The target was tRNA (cytidine(34)-2'-O)-methyltransferase from Devosia.

Target sequence: MRHYTRPFRGFLHELAGIWTQMAIDLVLYQPDIAQNTGTLLRFGACFGVAVHVIHPTGFPFSRASLRRAGLDYLDLVELFEHNSFAAFEEYRQQAGRRLVLGTTKAANGAYDFAYRGDDLIMVGRESAGVPDEVADRADARVRLPMRENLRSINVALAGALLIGEAKRQTDQFKDLK

Starting minibinder: MSKKKREKIIEIIIFLEIMVFILKQLKKKFKRGKISEKNQEKVLKKVLKLMKKQLKEMLEELE

Modelled complex:
């Protein structure tokens, strides 16, 4: 758009904000390993993926603590904090978005599942996943396929793989170069 | 008609063209992005409200 869109800058700015609501977001349920959370925040910054953190965390989590830990990309990621799963669910209900849980306990394969372009993709705690009552609130559960007798992978890798497939299916890599 | 008024009318015509373009892009995004029907409705309502607000402001400036 050249010069003749200049009078509409406020309109275009607000429109851009509405447009971003049609995107896959990553949700971290009570993360308990700072390094994995930092990896996923960097991933979110690089891939234009908003990251939701559901408290409590198993380590100090604040913008100040993260900056002291050397997470200088924090201003580049769209980060949402929720004081509890209940607060996140209130947000989600108002937003009208589907919750998809990545879990080793799911029967449905992560690459066989049909994602929507506004899905919230959640990964659980490194040590304990999510409680059953949290898993019961998910609209869908997906499992990354692995070799027989292997049941887990680093949560940062799991989150990245799930988001990658969801974005691939919903044409969301087109907005990246 | 004054030059200033003619320029405002031209701006309105351009904005209408921008509205059509945006709505066409929204339709493509809803389908290609596999956006839920609930979110499609919510987003469309917000976009239409924003377009209405902009048009109203431009019409007030015409007077």
């Amino acid at each position: 758009m050249r010069h003749y869109t200049r009078p509409f800058r406020g309109f275009l700015h607000e429109l851009a904000g509405i447009w971003t609501q049609m995107a896959i977001d990553l949700v971290l349920y009570q993360p308990d390993i700072a390094q994995n959370t930092g990896t996923l925040l960097r991933f979110g910054a690089c891939f234009g993926v908003a990251v939701h953190v559901i408290h409590p965390t198993g380590f100090p989590f604040s913008r100040a603590s993260l900056r002291r830990a050397g997470l200088d990309y924090l201003d580049l990621v769209e980060l949402f904090e929720h004081n509890s799963f209940a607060a996140f669910e209130e947000y989600r209900q108002q937003a009208g978005r589907r919750l998809v849980l990545g879990t080793t306990k799911a029967a449905n394969g992560a690459y066989d599942f049909a994602y929507r372009g506004d899905d919230l993709i959640m990964v659980g705690r490194e040590s304990a996943g999510v409680p059953d009552e949290v898993a019961d609130r998910a609209d869908a559960r997906v499992r990354l396929p692995m070799r027989e007798n292997l049941r887990s992978i680093n949560v940062a890798l799991a989150g990245a793989l799930l988001i990658g497939e969801a974005k691939r299916q919903t044409d969301q890599f087109k907005d990246l170069k | 008609m004054s030059k200033k008024k003619r320029e405002k009318i031209i701006e309105i015509i351009i904005f209408l063209e921008i509205m059509v373009f945006i709505l066409k892009q929204l339709k493509k995004k809803f389908k290609r992005g596999k956006i839920s029907e609930k979110n499609q409705e919510k987003v469309l309502k917000k976009v239409l409200k924003l377009m209405k607000k902009q048009l109203k402001e431009m019409l007030e400036e015409l007077e």

All structures and binding outcomes described here were predicted by computation, not measured.

## Trial 1: F15L/G33Q/M51H

Binder Phe15 rested against target Phe8 and Phe11, binder Met51 also touched Phe11, and binder Gly33 shared a backbone hydrogen bond with target Gly117. With the three replacements, predicted affinity decreased sharply, leaving the starting design as the incumbent. The new residues kept those partners, and Gln33 added target Thr170 and Gln172, but binder Ile22 and Leu26 lost target Phe11 and Met22, respectively. Poorer hydrophobic packing may have outweighed the gains.

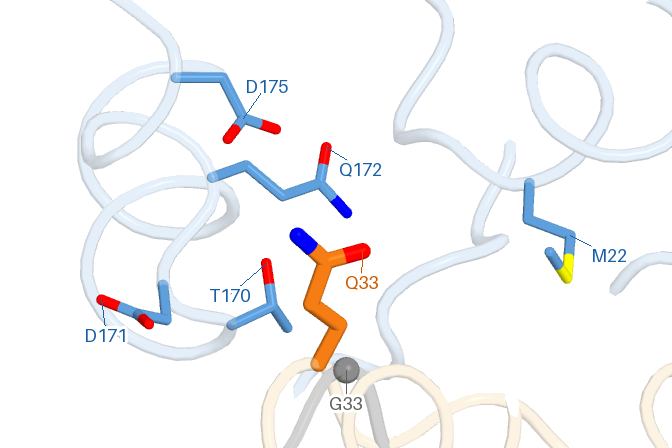
G33Q near target Thr170 and Gln172, with the old residue gray, the new one orange and the target's residues blue. These views use one predicted model apiece and draw its polar contacts as dashes; some don't hold up in repeat predictions, and the text doesn't count them.

## Trial 2: F15L/L26H/R32Y/I35V

Besides Phe15, this trial changed binder Leu26, which touched target Trp19 and Met22; Arg32, near the like-charged target Lys174; and Ile35, against target Met22 and Gly117. The set was strongly disfavored by the calculation. No reliable complex emerged, so the contacts gave no explanation, though polar histidine may have suited Leu26's hydrophobic surroundings poorly.

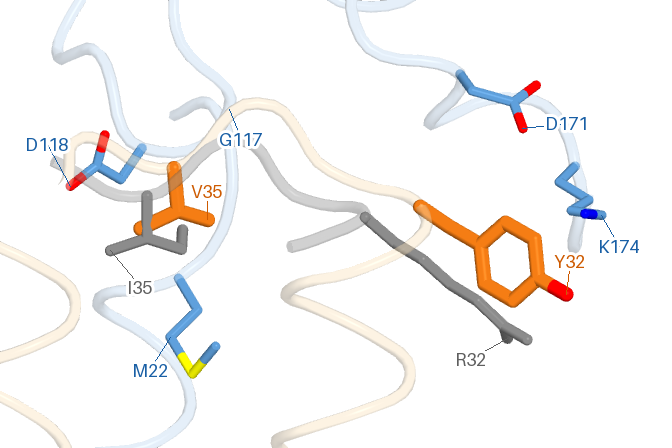
I35V and R32Y with target Met22, Gly117 and Lys174.

## Trial 3: K34E/K42Y/V47P/Q54L

Binder Lys34 and Lys42 hydrogen-bonded to the backbones of target Gly117 and Gln94, respectively. Binder Val47 touched target Leu15 and Ile18, and binder Gln54 met target Phe11. The variant underperformed badly in silico and could not be placed with confidence. Proline lacks the amide hydrogen a helix needs, so Pro47 plausibly disrupted the binder's second helix.

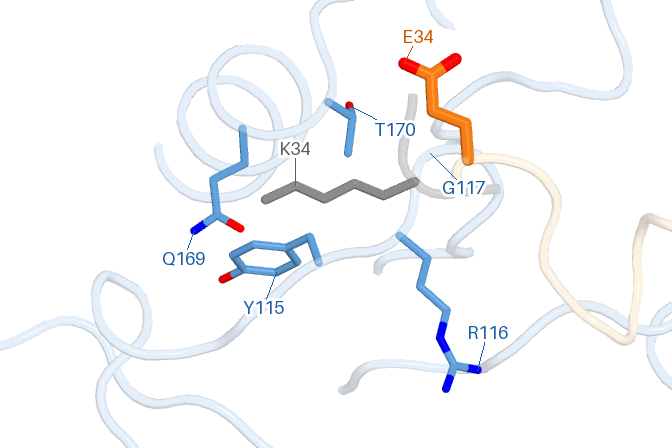
K34E near target Arg116 and Gly117, with the variant overlaid on the incumbent's pose.

## Trial 4: K29R/L50N/M51Q

Binder Lys29 lay along target Trp19 and Met22. Binder Leu50 covered target Phe11, Glu14 and Leu15, sharing Phe11 with its neighbor Met51. These replacements were predicted to be severely damaging, and the binding geometry became uncertain. Two adjacent polar amides probably made a poor cover for the target's aromatic ring.

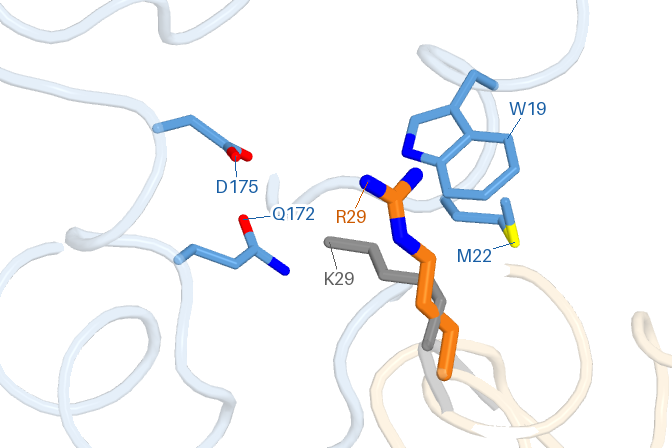
K29R beside target Trp19 and Met22, superimposed on the incumbent's pose.

## Trial 5: G33Y/L50N

Binder Gly33, the backbone partner of target Gly117, changed together with Leu50, which spanned target Phe11, Glu14 and Leu15. Predicted affinity decreased. Tyr33 kept the backbone bond, touched target Gln172 and hydrogen-bonded to target Asp175. Asn50 bonded to target Glu14 but lost Leu15, and hydrogen bonds elsewhere were rearranged. The new polar contacts may not have repaid the loss of leucine's nonpolar surface.

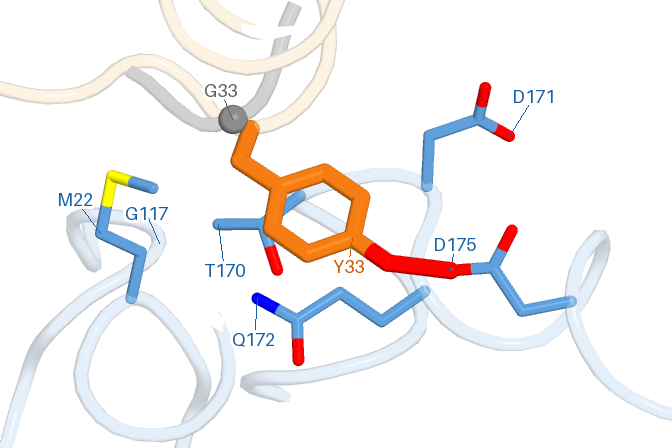
G33Y with target Gly117, Gln172 and Asp175.

## Trial 6: I18E/I22V/Q25H/K34R

In the binder's first helix, Ile18 touched target Phe8, Ile22 touched target Phe11 and Leu15, and Gln25 grazed target Trp19. In its loop, Lys34 paired with the backbone of target Gly117. The combination was computed to be highly unfavorable and gave no dependable binding mode. Glu18 was a reasonable suspect, since burying a carboxylate against phenylalanine is costly.

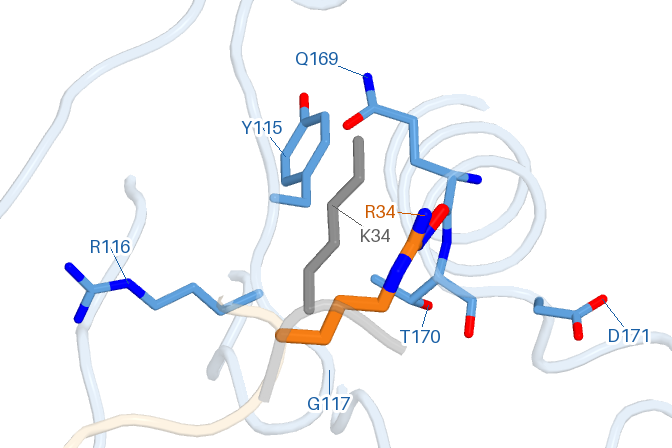
K34R near target Tyr115, Arg116 and Gly117.

## Trial 7: K29Q/F30Y/K34L/M58F

Binder Lys29 and Phe30 both contacted target Met22, with Lys29 also reaching target Trp19. Binder Lys34 bonded to target Gly117, and binder Met58 leaned on target Phe8. The calculation heavily disfavored the variant. Its position on the target was unresolved, and no single replacement could be blamed.

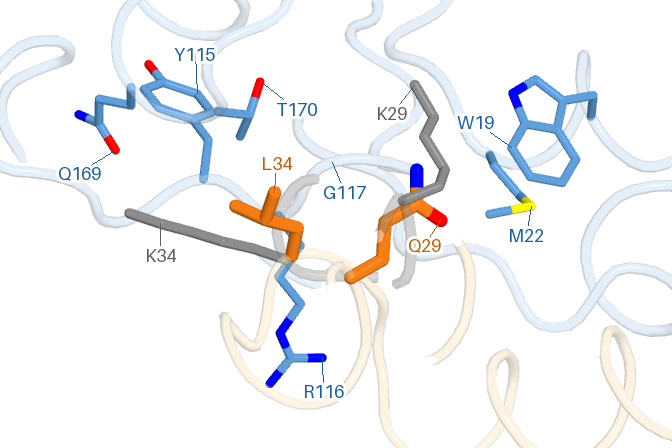
K34L and K29Q with target Trp19, Met22 and Gly117.

## Trial 8: E11Y/L26Q

Binder Glu11 touched target Pro7, while binder Leu26 sat against target Trp19 and Met22. A large decrease in predicted affinity followed. Tyr11 settled on target Tyr4, which binder Ile14 no longer reached. Gln26 hydrogen-bonded to Trp19 but lost Met22, suggesting that a polar bond was a poor exchange for aliphatic packing there.

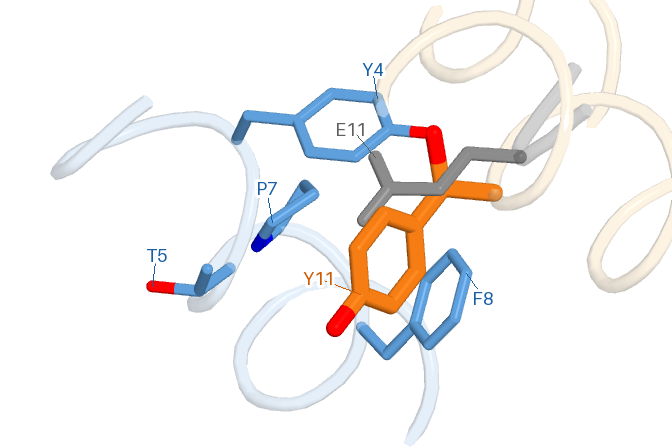
E11Y beside target Tyr4, Pro7 and Phe8.

## Trial 9: E11S/I35Y

Binder Glu11, on target Pro7, was replaced along with loop residue Ile35, on target Met22 and Gly117. The pair outperformed the starting design in silico and became the incumbent. Ser11 only brushed target Phe8. Tyr35 kept isoleucine's partners, added target Asp118 and hydrogen-bonded to the Met22 backbone. Binder Arg32 gained a salt bridge with target Asp171, although binder Lys34 and Ser36 lost their hydrogen bonds. Tyrosine's ring and hydroxyl may suit this partly polar site, but its contribution was not isolated.

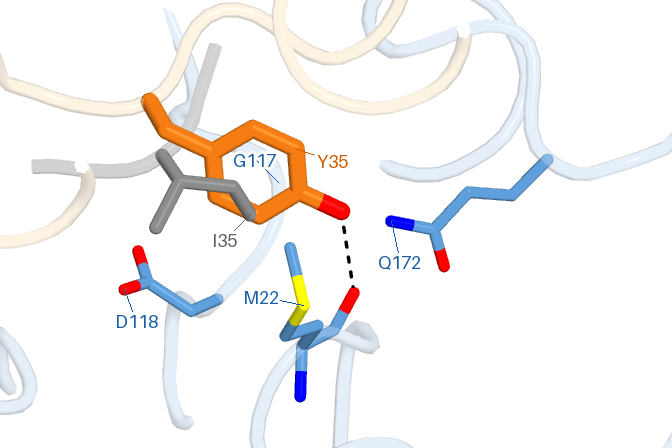
I35Y with target Met22, Gly117 and Asp118.

## Trial 10: F15L/L50H

Binder Phe15 contacted target Phe8 and Phe11, and binder Leu50 contacted target Phe11, Glu14 and Leu15. Replacing both was predicted to be very damaging. Each position retained its partners, so the contacts explained little, though binder Ile14 slipped off target Phe8. A smaller residue at 15 and a more polar one at 50 might touch the same surface while packing less well.

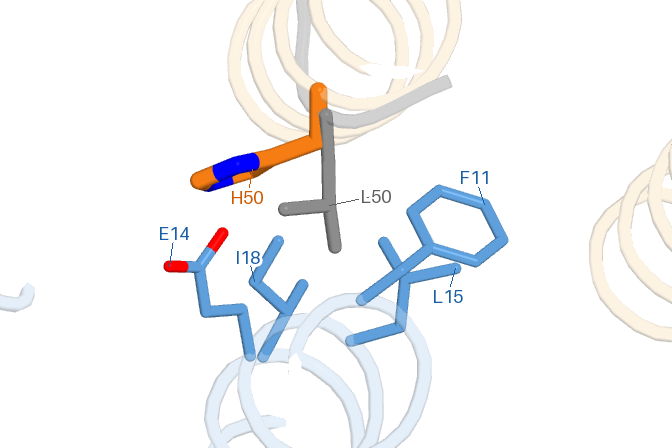
L50H against target Phe11, Glu14 and Leu15.

## Trial 11: K34N/E57I

Binder Lys34 now only skimmed the target around Arg116 and Thr170, and binder Glu57 had no consistent partner. Predicted affinity was essentially unchanged, and the incumbent stayed. Asn34 hydrogen-bonded to the backbone of target Tyr115, Ile57 found no steady contact, and binder Ile14 lost target Phe8. An exposed hydrogen bond competes with water and may have been worth little.

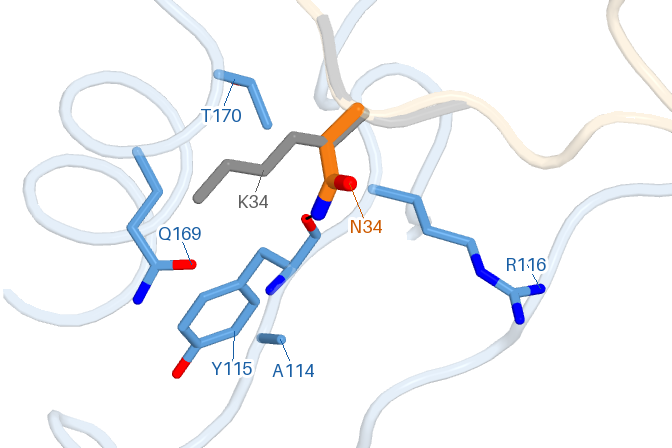
K34N beside target Tyr115 and Arg116.

## Trial 12: I14V/F30Y

Binder Ile14 touched target Phe8, and binder Phe30 touched target Met22. This pair was computed to be unfavorable. The shorter Val14 scarcely reached target Thr5 and Phe8, while Tyr30 remained on Met22. Either reduced packing or the burial of a new hydroxyl could have been responsible.

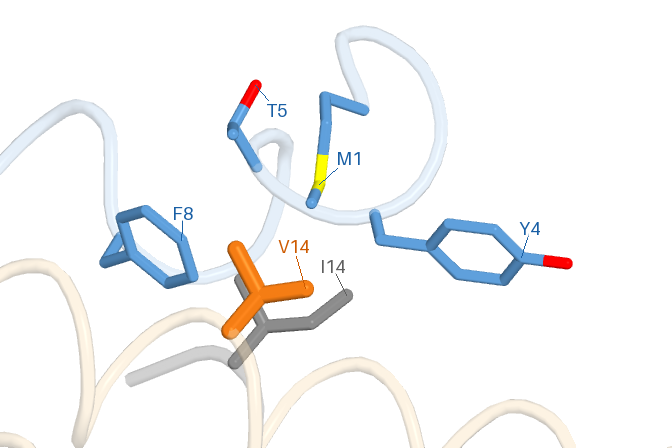
I14V near target Thr5 and Phe8.

## Trial 13: Y35R/V47I

Binder Tyr35 lay against target Met22, Gly117 and Asp118, bonding to the Met22 backbone, and binder Val47 touched target Ile18. Predicted affinity decreased steeply, and no trustworthy arrangement was found. Flexible arginine may have failed to stand in for the ring, or isoleucine may have crowded position 47.

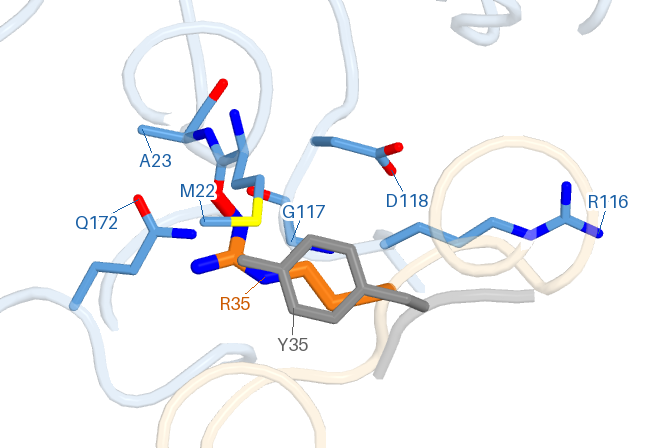
Y35R with target Met22, Gly117 and Asp118.

## Trial 14: G33Q/K34N/Y35F/Q54Y

Binder Gly33, Lys34 and Tyr35 faced the target loop around Gly117, with Tyr35 also bonding to target Met22. Farther along, binder Gln54 touched target Phe11. In silico, the variant underperformed by a wide margin. Gln33 reached target Thr170 and Gln172, Asn34 made only glancing contact, and Tyr54 spread across target Pro7, Gly10, Phe11 and Glu14. Phe35 kept its packing but lost the hydrogen bond, and binder Asn39 released target Gly96. The missing hydroxyl, or a side chain replacing glycine at the helix end, may have unsettled the binder's turn.

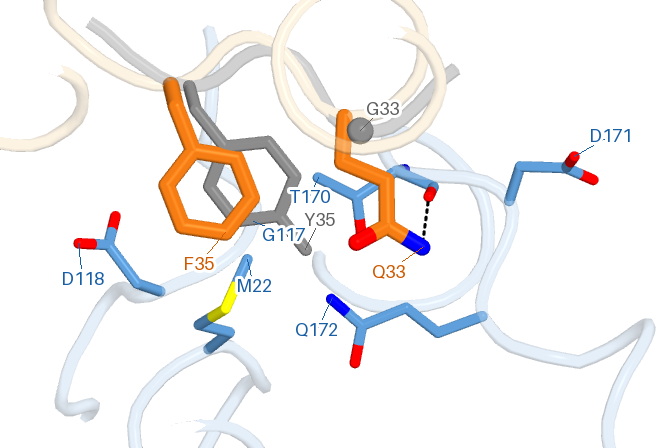
Y35F and G33Q near target Met22, Gly117, Thr170 and Gln172.

## Trial 15: I18L/K34N/Q54Y

Binder Ile18 touched target Phe8, binder Lys34 hovered near target Tyr115 and its neighbors, and binder Gln54 met target Phe11. Predicted affinity increased, and all three replacements were carried forward. Leu18 reached both target phenylalanines, and Asn34 bonded to the Tyr115 backbone. Tyr54 covered target Pro7, Gly10, Phe11 and Glu14, hydrogen-bonding to Glu14 and the Gly10 backbone.

Because K34N had been part of a neutral pair, the other two were likelier contributors. Glycine leaves open space on a helix, which a flat ring can fill. Even so, the same Tyr54 contacts had not rescued trial 14.

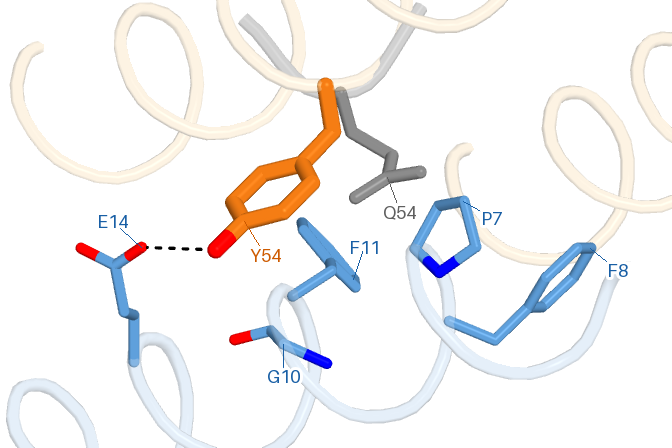
Q54Y against target Pro7, Gly10, Phe11 and Glu14.

## Trial 16: I14E/K42I

Binder Ile14 contacted target Met1 and Phe8, and binder Lys42 bonded to the backbone of target Gln94. The replacements were predicted to be tolerated, with no clear gain, and were not kept. Glu14 still touched Phe8, while Ile42 traded the hydrogen bond for contact with target Ala95. Both positions probably lay near the interface rim, where a charged tip can remain in water.

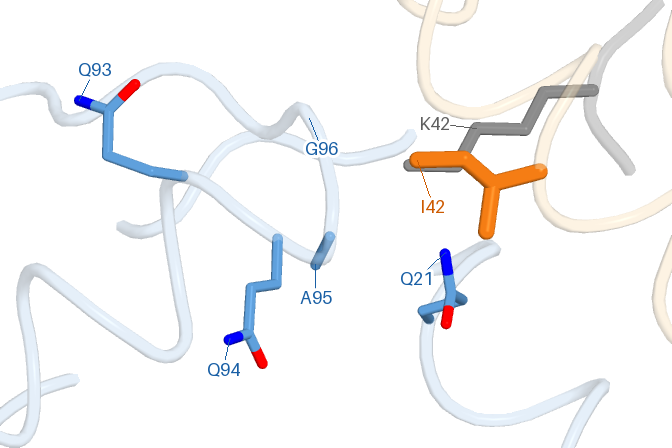
K42I beside target Gln94 and Ala95.

## Trial 17: L26F/M58F

Binder Leu26 sat on target Trp19 and Met22, and binder Met58 on target Pro7. The calculation disfavored the two phenylalanines. Phe26 added target Leu15 and Ile18, and Phe58 shifted to target Tyr4, but binder Ile14 and Phe15 both lost target Phe8. Extra bulk may have levered part of the first helix away.

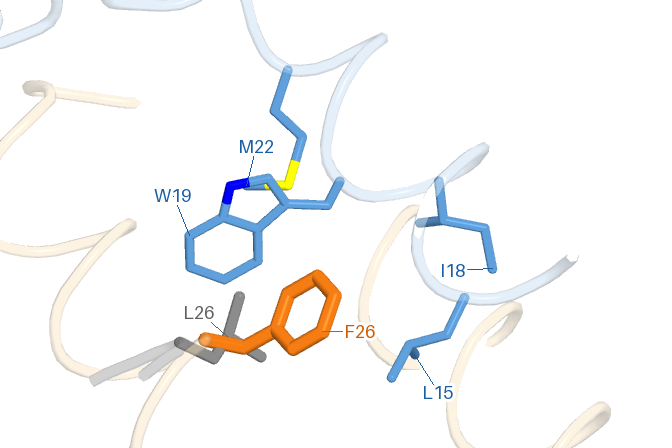
L26F among target Leu15, Ile18, Trp19 and Met22.

## Trial 18: Q25A/S36P/N39R/V43I

Binder Gln25 touched target Trp19, Ser36 grazed target Arg116, and Val43 touched target Met22. Binder Asn39 hydrogen-bonded to target Asp118 and the backbone of target Gly96. The set was predicted to be advantageous and became the incumbent.

Arg39 formed a salt bridge with Asp118 and bonded to the backbones of target Ala95 and Gly96. Pro36 rested on Arg116, Ala25 and Ile43 kept their predecessors' partners, and binder Tyr35 moved its hydrogen bond to the Asp118 backbone. Charge pairing, a stiffer loop and alanine's preference for helices could each have helped, but they were not tested separately.

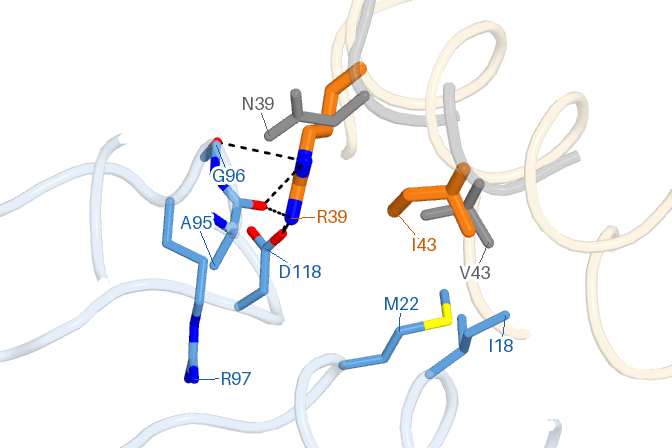
N39R and V43I with target Met22, Ala95, Gly96 and Asp118.

## Trial 19: F15L/K29I/G33M/Y54I

Binder Phe15 contacted target Phe8 and Phe11, Lys29 contacted target Trp19 and Met22, and Gly33 bonded to target Gly117. Binder Tyr54 lay along the target helix from Pro7 to Glu14. Predicted affinity decreased greatly, and no credible complex was obtained. Removing two aromatic rings from the same target patch was a plausible cause, though positions 29 and 33 may also have contributed.

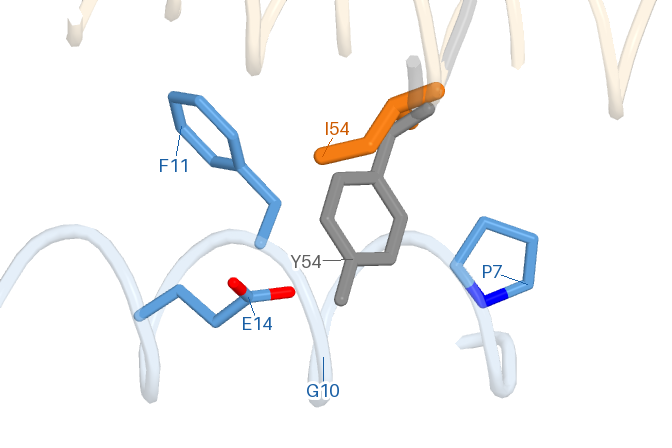
Y54I near target Pro7, Gly10, Phe11 and Glu14, overlaid on the incumbent's pose.

## The resulting design

The best design came from trial 18 and far outperformed the start in silico. It carried E11S/I18L/Q25A/K34N/I35Y/S36P/N39R/V43I/Q54Y.

Final sequence: MSKKKREKIISIIIFLELMVFILKALKKKFKRGNYPEKRQEKILKKVLKLMKKYLKEMLEELE

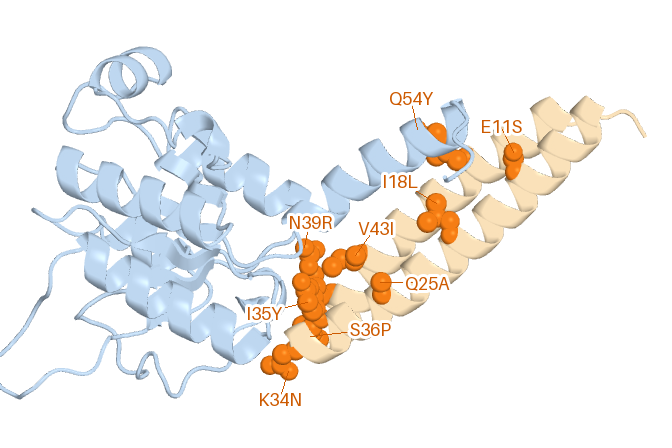
The final complex, with the target pale blue, the binder pale orange and side chains that differ from the start as orange spheres.

## What this target wants from a binder

The predictions favored a close-fitting hydrophobic face against target Phe8, Phe11, Leu15, Ile18, Trp19 and Met22. The binder supplied it with aromatic Phe15 and Phe30, aliphatic Leu18, Ile22, Leu26, Ile43, Val47 and Leu50, flexible Met51 and Met58, and the long side chain of Lys29. Binder Tyr54 extended that face while hydrogen-bonding to target Gly10 and Glu14.

Around the binder's turn, the calculation favored glycine at 33 against the backbone of target Gly117, tyrosine at 35 for both packing and hydrogen bonding, proline at 36, and arginine at 39 opposite target Asp118. Binder positions 11, 14, 34, 42 and 57 appeared more permissive.

The predictions disfavored variants with polar residues at binder positions 26, 50 or 51, glutamate at 18, proline within the second helix, or phenylalanines at 26 and 58. Every variant replacing binder Phe15, Lys29, Gly33 or Tyr35 also underperformed. Since replacements always came in groups, these preferences remain inferences, but added contacts often failed to raise predicted affinity when the existing hydrophobic packing was disturbed.